The target was the cyanophage baseplate Pam3 plug gp18 domain-containing protein from Leptospira.

Target sequence: MIRSLPITFEELPVSKTFQIGSADYEFEFRYNSRFDFISIYVKEGFKILHTARLVYGNDCMQGFANFSLIPLSPNDLSNEGYRNLLVNGDTFGKSVFLYFDDGEN

Starting minibinder: QSELEQREKNKEFAKELVKVVKEVKKGDKKAKKELEDLLYDNDKAKFINKLLYKYGGEKDSPSNAKDFRDKYESVDDVDLDKLEKALKKFISQ

The two are predicted to dock like this:
């Protein structure tokens, strides 16, 4: 299943819990205004289990889980050659969205 | 083109990071959170730790964000003088 997570730039910083399979995942999204990027923190209570910067076309889970979260433009869902797109305050939740993919049909 | 372009981007990043470090030294709480985000990002942590090892006098630098978190309980444990020195040396290259 491939679908975008319902996150807007205006919500940041925000924590959201998503049920993926039989488990709940708490994600915190933070905006770094100095360097203009978004970070994801995978949390369990106050414990940080995994962190990443959102980078266009890259799986921000980085093998931490058996699903992927990839920032993409809707126009690039089938495009294999991603380039020169930024995930920042101008694009996130506007033209670039965080796509969940669990490898299921 | 990619190697030279990446070095120029890294120098611009390092110049801005020097400003952040100076602000953290002055007690700016927003700058401290901005530095925290970088040190917990795997790619940025690797870059910063490499500079600390090469130019900052750190001989046992963590190689990624997870190892950084295991070594340093908070950004407060980072030697900001060494980090500033390493950044400025890199910029001058």
């Amino acid at each position: 299943m491939i679908r975008s997570l319902p996150i807007t730039f205006e919500e940041l910083p925000v924590s959201k819990t998503f049920q993926i399979g039989s488990a709940d995942y708490e994600f915190e999204f933070r905006y770094n205004s100095r360097f203009d990027f978004i970070s994801i923190y995978v949390k369990e209570g106050f414990k940080i289990l995994h962190t990443a910067r959102l980078v266009y076309g890259n799986d921000c889970m980085q093998g931490f889980a058996n699903f992927s979260l990839i920032p993409l433009s809707p126009n690039d869902l089938s495009n294999e050659g991603y380039r020169n797109l930024l995930v920042n305050g101008d694009t996130f939740g506007k033209s670039v969205f965080l796509y969940f993919d669990d490898g299921e049909n | 083109q990619s190697e030279l372009e990446q070095r120029e981007k890294n120098k611009e990043f390092a110049k801005e990071l020097v400003k952040v470090v100076k602000e953290v030294k002055k007690g700016d709480k927003k700058a401290k959170k901005e530095l925290e985000d970088l040190l917990y990002d795997n790619d940025k942590a690797k870059f910063i730790n490499k500079l600390l090892y090469k130019y900052g006098g750190e001989k046992d630098s963590p190689s990624n964000a997870k190892d950084f978190r295991d070594k340093y309980e908070s950004v407060d444990d980072v030697d900001l003088d060494k980090l500033e020195k390493a950044l400025k040396k890199f910029i001058s290259q």

Every structure and binding outcome here is a prediction from a modelled interface, not a measurement.

## Step 1: Leu39

The first change put phenylalanine in place of Leu39, a residue in the binder's second helix with no consistent target contact. Predicted binding was about flat, and the starting design remained the baseline.

The ring found no lasting partner either, which probably explains the indifference. Nearby, binder Asp37 lost its hydrogen bond to target Asn32 and its contact with target Phe37, at no apparent cost.

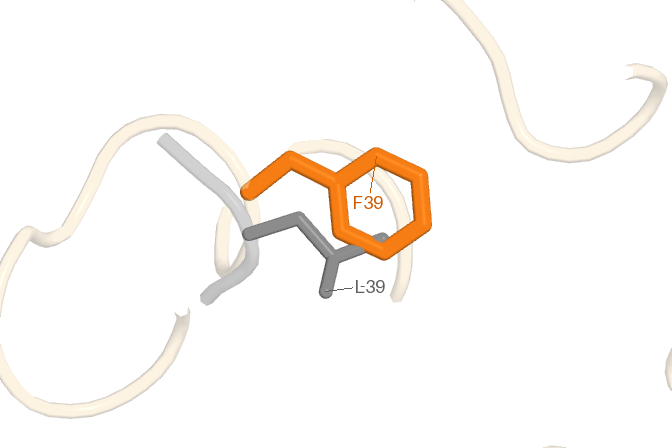
Phenylalanine in place of Leu39, with the old side chain gray and the new one orange; target residues, blue in close-ups, are too distant to appear here. In every panel, a dashed line is a polar contact in that particular model; the text counts only contacts that most of the models share.

## Step 2: Asp43

In the binder's third helix, Asp43 formed a salt bridge with target Arg53. Asparagine in its place appeared detrimental to predicted binding.

The variant had no reliable placement on the target and was set aside. Asparagine is nearly the same size as aspartate but neutral, so the missing charge was the likely cause.

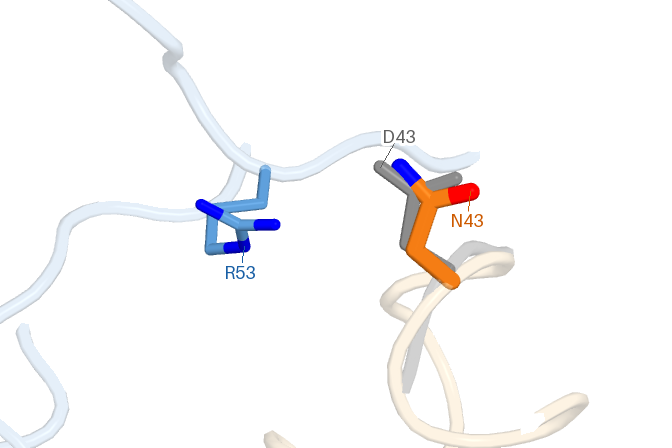
Asparagine in place of Asp43, overlaid on the baseline pose beside target Arg53.

## Step 3: Glu23

Histidine went in place of Glu23, which reached from the binder's first helix to form a salt bridge with target Arg34. With this change, the complex was expected to be less stable.

How the variant would sit was uncertain. Histidine is shorter and usually neutral, so it probably could not replace glutamate's attraction to arginine. Glu23 stayed.

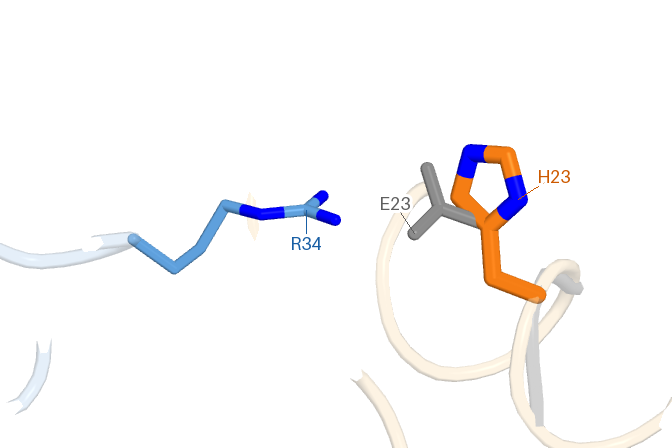
Histidine in place of Glu23, overlaid on the baseline pose beside target Arg34.

## Step 4: Val20

Leucine was tried in place of Val20, a first-helix residue resting against target Arg34 and Phe35. The variant's predicted affinity decreased.

No dependable arrangement of the complex emerged. Both side chains are hydrophobic, which suggests a problem of shape: leucine reaches farther and may not have fitted where valine did.

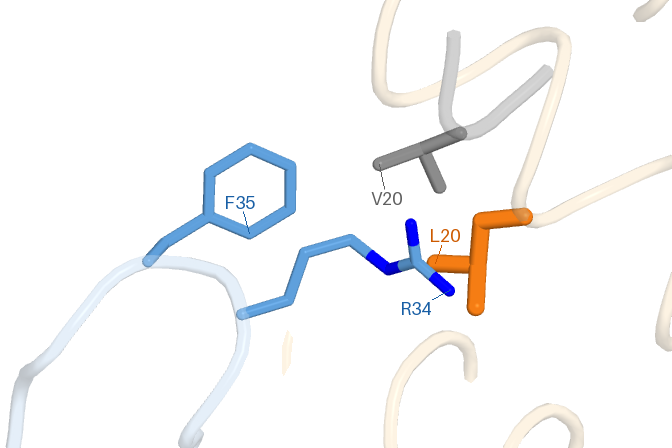
Leucine in place of Val20, with target Arg34 and Phe35.

## Step 5: Lys33

Lys33, in the binder's second helix, only grazed target Arg30. With leucine in its place, predicted affinity rose sharply, and this variant became the baseline.

Leucine also made only glancing contact with that arginine, while binder Arg69 gained a contact with target Ile48. Removing a positive charge beside target Arg30 may have eased repulsion, and leucine's strong helical preference may have helped too.

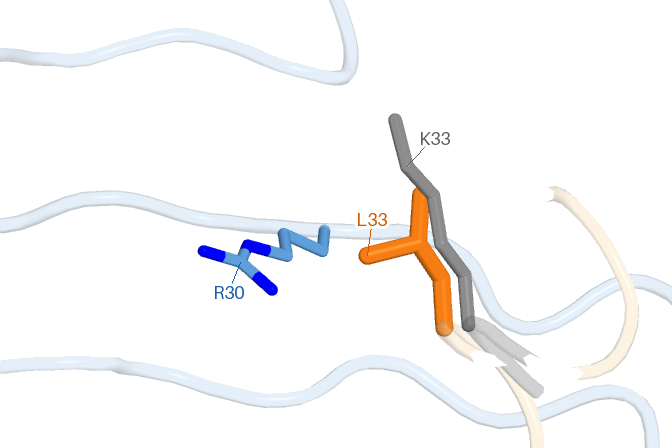
Leucine in place of Lys33, with target Arg30.

## Step 6: Val20

Next came phenylalanine in place of Val20, the binder's small side chain against target Arg34 and Phe35. According to the prediction, this variant bound far worse than the baseline.

It could not be positioned with confidence. Together with the leucine result here, that suggested a snug site with little room for anything larger than valine.

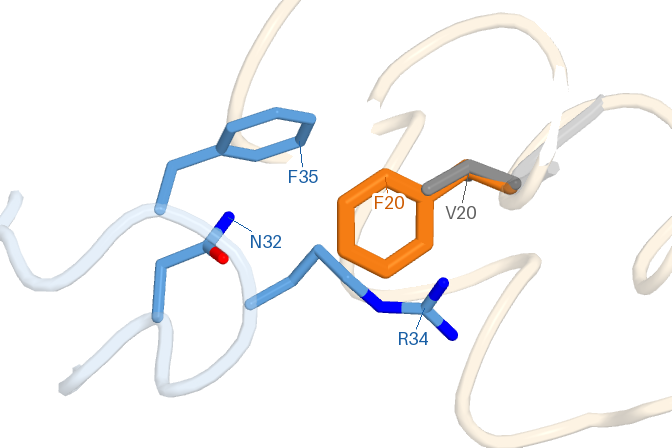
Phenylalanine in place of Val20, overlaid on the baseline pose with target Asn32, Arg34 and Phe35.

## Step 7: Leu17

Phenylalanine went in place of Leu17, another first-helix residue lying against target Phe35. Computed binding was far down from the baseline.

The new ring scarcely reached Phe35. Binder Glu16 also stopped packing against target Arg34, as did binder Tyr40 against target Ile48. Two aromatic rings need suitable geometry to pair, and the more flexible leucine apparently fitted this spot better.

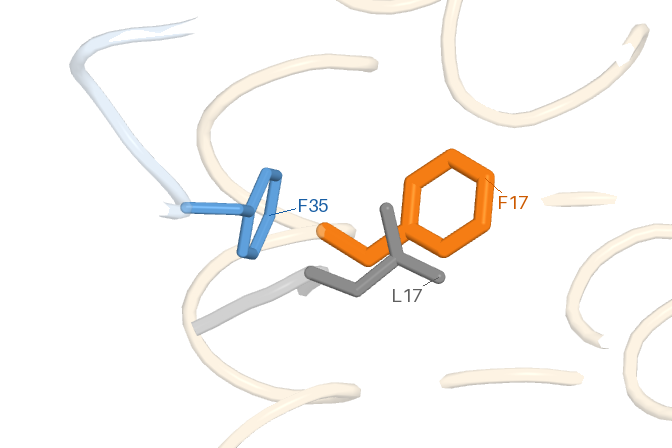
Phenylalanine in place of Leu17, with target Phe35.

## Step 8: Asp43

Arginine in place of Asp43 reversed the charge of a binder residue paired with target Arg53. In the model, this appeared highly detrimental to binding.

The bound arrangement was left unresolved, plausibly because two arginines would repel where a salt bridge had been. Both the neutral and the positive replacement pointed to a need for negative charge here.

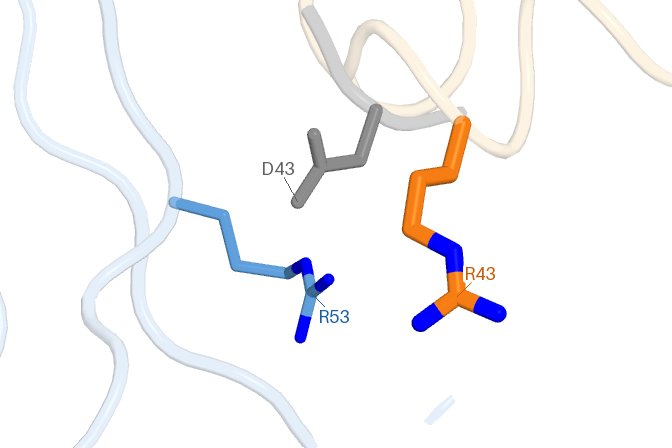
Arginine in place of Asp43, with target Arg53.

## Step 9: Asp41

Asp41, in the loop after the binder's second helix, lay against target Arg53 and formed a salt bridge with it. With tryptophan in its place, the complex was predicted to be less stable.

Tryptophan touched target Phe37 and Arg53, and new hydrogen bonds joined binder Glu34 to the backbone of target Arg34 and binder Asp37 to target Ser39. However, binder positions 41 and 43 both lost their salt bridges to Arg53. Binder Tyr40 also lost its backbone hydrogen bond to target Thr51, and binder Arg69 left target Ile48. The gains apparently did not cover these losses.

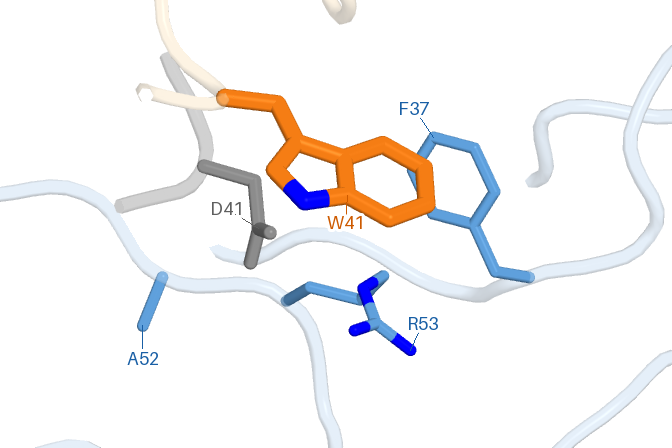
Tryptophan in place of Asp41, with target Phe37, Ala52 and Arg53.

## Step 10: Glu36

Lysine went in place of Glu36, a second-helix residue that formed a salt bridge with target Arg30. The variant's computed affinity decreased steeply.

There was no trustworthy complex to inspect. The likely explanation was that a positive side chain facing this arginine turned attraction into repulsion.

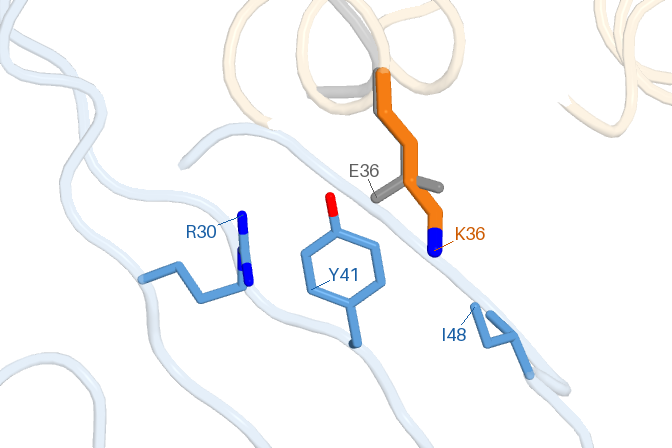
Lysine in place of Glu36, with target Arg30, Tyr41 and Ile48.

## Step 11: Glu34

Glu34, in the binder's second helix, nestled against target Asn32 and Arg34, with a backbone hydrogen bond to the former and a salt bridge to the latter. When tryptophan took its place, modelled affinity fell.

Tryptophan kept the packing and the backbone bond, and added a hydrogen bond to target Ser33, but the salt bridge was gone. Binder Lys30 and Asp37 lost their hydrogen bonds to target Ser33 and Asn32, respectively, and binder Arg69 lost touch with target Ile48. Bulk seemed a poor substitute for this charged, polar network.

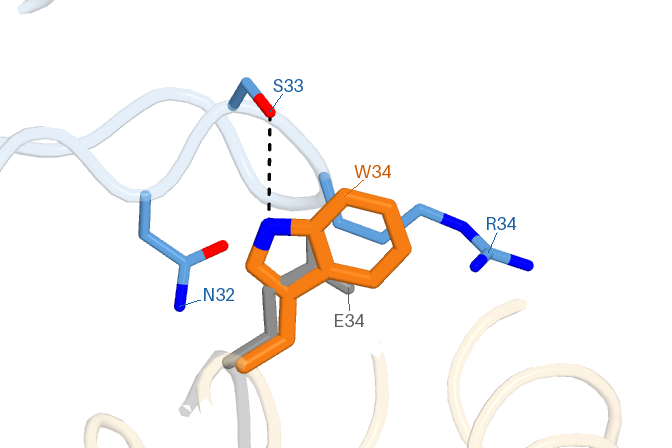
Tryptophan in place of Glu34, with target Asn32, Ser33 and Arg34.

## Step 12: Leu38

Valine was tried in place of Leu38, which extended from the binder's second helix onto target Phe35 and Phe37. The prediction had this variant binding better than the baseline, and the change was carried forward.

Valine still touched both rings. Binder Lys44 gained contacts with target Phe37 and Arg53, and binder Arg69 with target His50. The smaller side chain may have let the surrounding surfaces settle closer together.

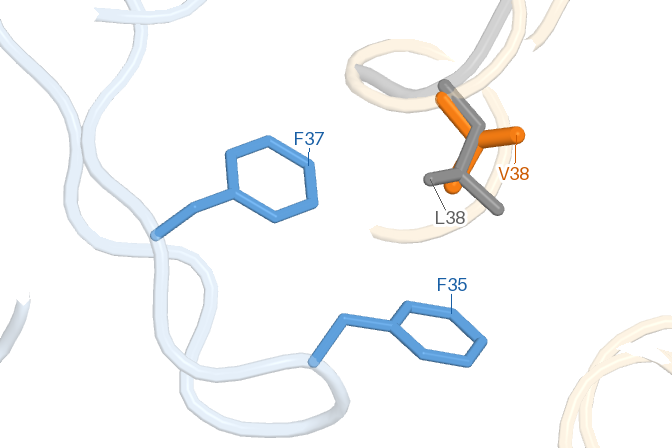
Valine in place of Leu38, with target Phe35 and Phe37.

## Step 13: Glu36

This step put tyrosine in place of Glu36, the binder's salt-bridge partner for target Arg30. Predicted binding was down by a wide margin.

The model offered no convincing way for the pair to meet. Since neutral tyrosine and positive lysine both fared badly, loss of the negative charge was the simplest shared explanation.

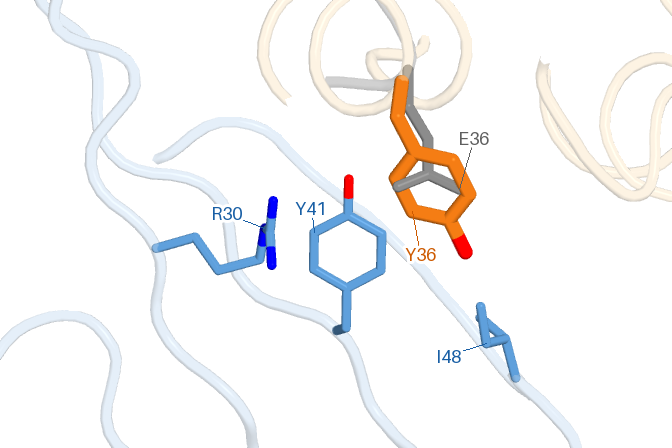
Tyrosine in place of Glu36, with target Arg30, Tyr41 and Ile48.

## Step 14: Asp37

Asp37, in the binder's second helix, hydrogen-bonded to target Asn32 and Tyr41 while resting against target Asn32 and Phe37. Valine in its place appeared severely detrimental to predicted binding.

The variant's position on the target was unclear. Valine's side chain cannot form hydrogen bonds, so it probably left those polar target groups without a partner.

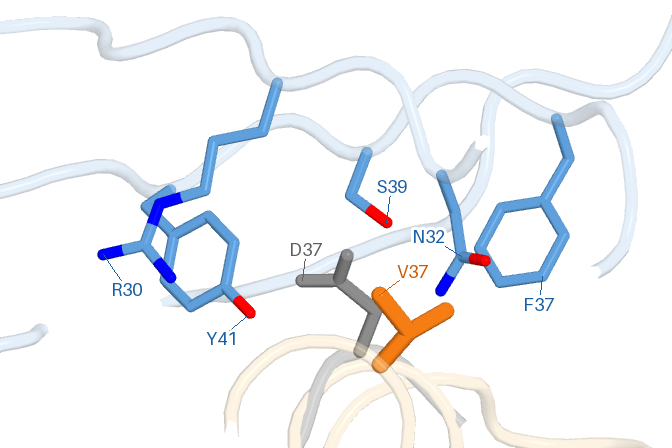
Valine in place of Asp37, overlaid on the baseline pose with target Arg30, Asn32, Phe37, Ser39 and Tyr41.

## Step 15: Ser61

Proline went in place of Ser61, a binder loop residue with no persistent target contact. The resulting complex was expected to be more stable, and the variant became the baseline.

Proline did not engage the target either. Binder Arg69 gained packing against target Thr51, while binder Val38 lost it against target Phe37 and binder Lys44 against target Arg53. These shifts did not clearly explain the gain, though proline may have stiffened the loop in a useful shape.

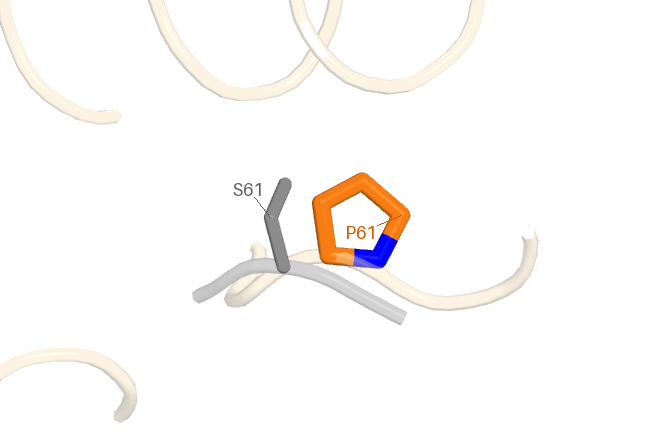
Proline in place of Ser61, with no target residue near enough to be shown.

## Step 16: Glu23

Arginine in place of Glu23 swapped the charge of a first-helix partner of target Arg34. The variant's predicted affinity decreased greatly, and the baseline stood.

No credible bound structure resulted. As with histidine, the salt bridge was no longer possible, and arginine probably added repulsion as well.

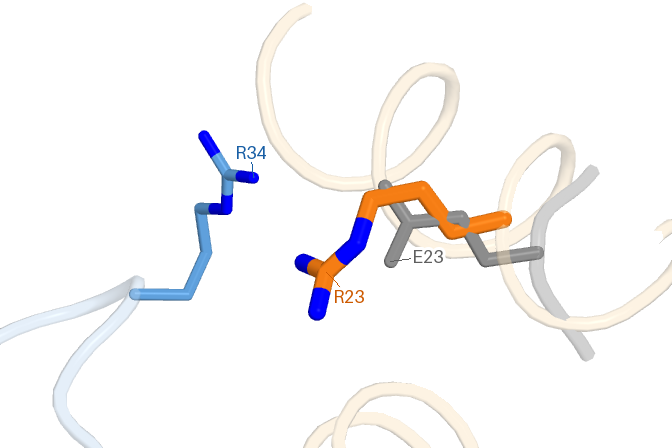
Arginine in place of Glu23, with target Arg34.

## What the predictions favored

The best design carried leucine in place of Lys33, valine in place of Leu38 and proline in place of Ser61. It was predicted to bind far better than the start, with a confidently modelled interface.

Final sequence: QSELEQREKNKEFAKELVKVVKEVKKGDKKAKLELEDVLYDNDKAKFINKLLYKYGGEKDPPSNAKDFRDKYESVDDVDLDKLEKALKKFISQ

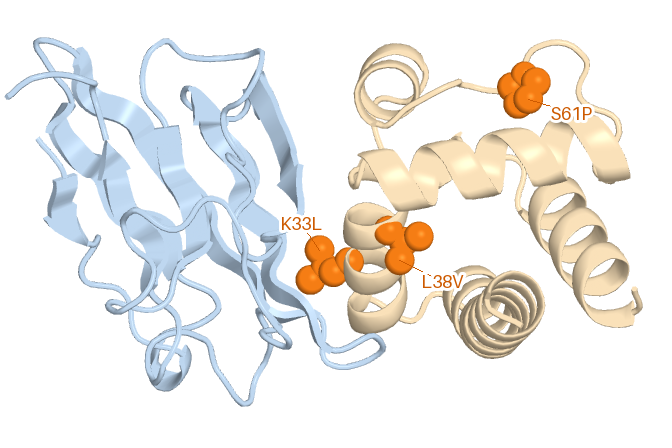
The final complex, with the target pale blue, the binder pale orange and the side chains that differ from the start as orange spheres.

Above all, the predictions favored acidic side chains facing three target arginines. Binder Glu36 and Asp37 paired with Arg30; Glu16, Glu23 and Glu34 with Arg34; and Asp41 and Asp43 with Arg53. Binder Asp37 also supplied hydrogen bonds to target Asn32 and Tyr41. Glu16 was never changed, but every replacement tried at the other acids lowered predicted binding.

Around target Phe35, the preference was for modestly sized hydrophobic side chains: binder Leu17, Val20 and Val38, alongside the untested Phe13. Binder Tyr40 and Arg69, also untested, extended the interface to the target strand around Thr51. Leucine was preferred to lysine at binder position 33, beside target Arg30, and proline to serine in the binder loop at 61.

The changes to avoid, by these predictions, were placing positive charge opposite the target's arginines, trading the binder's interface acids for neutral or bulky groups, and crowding target Phe35 with larger side chains.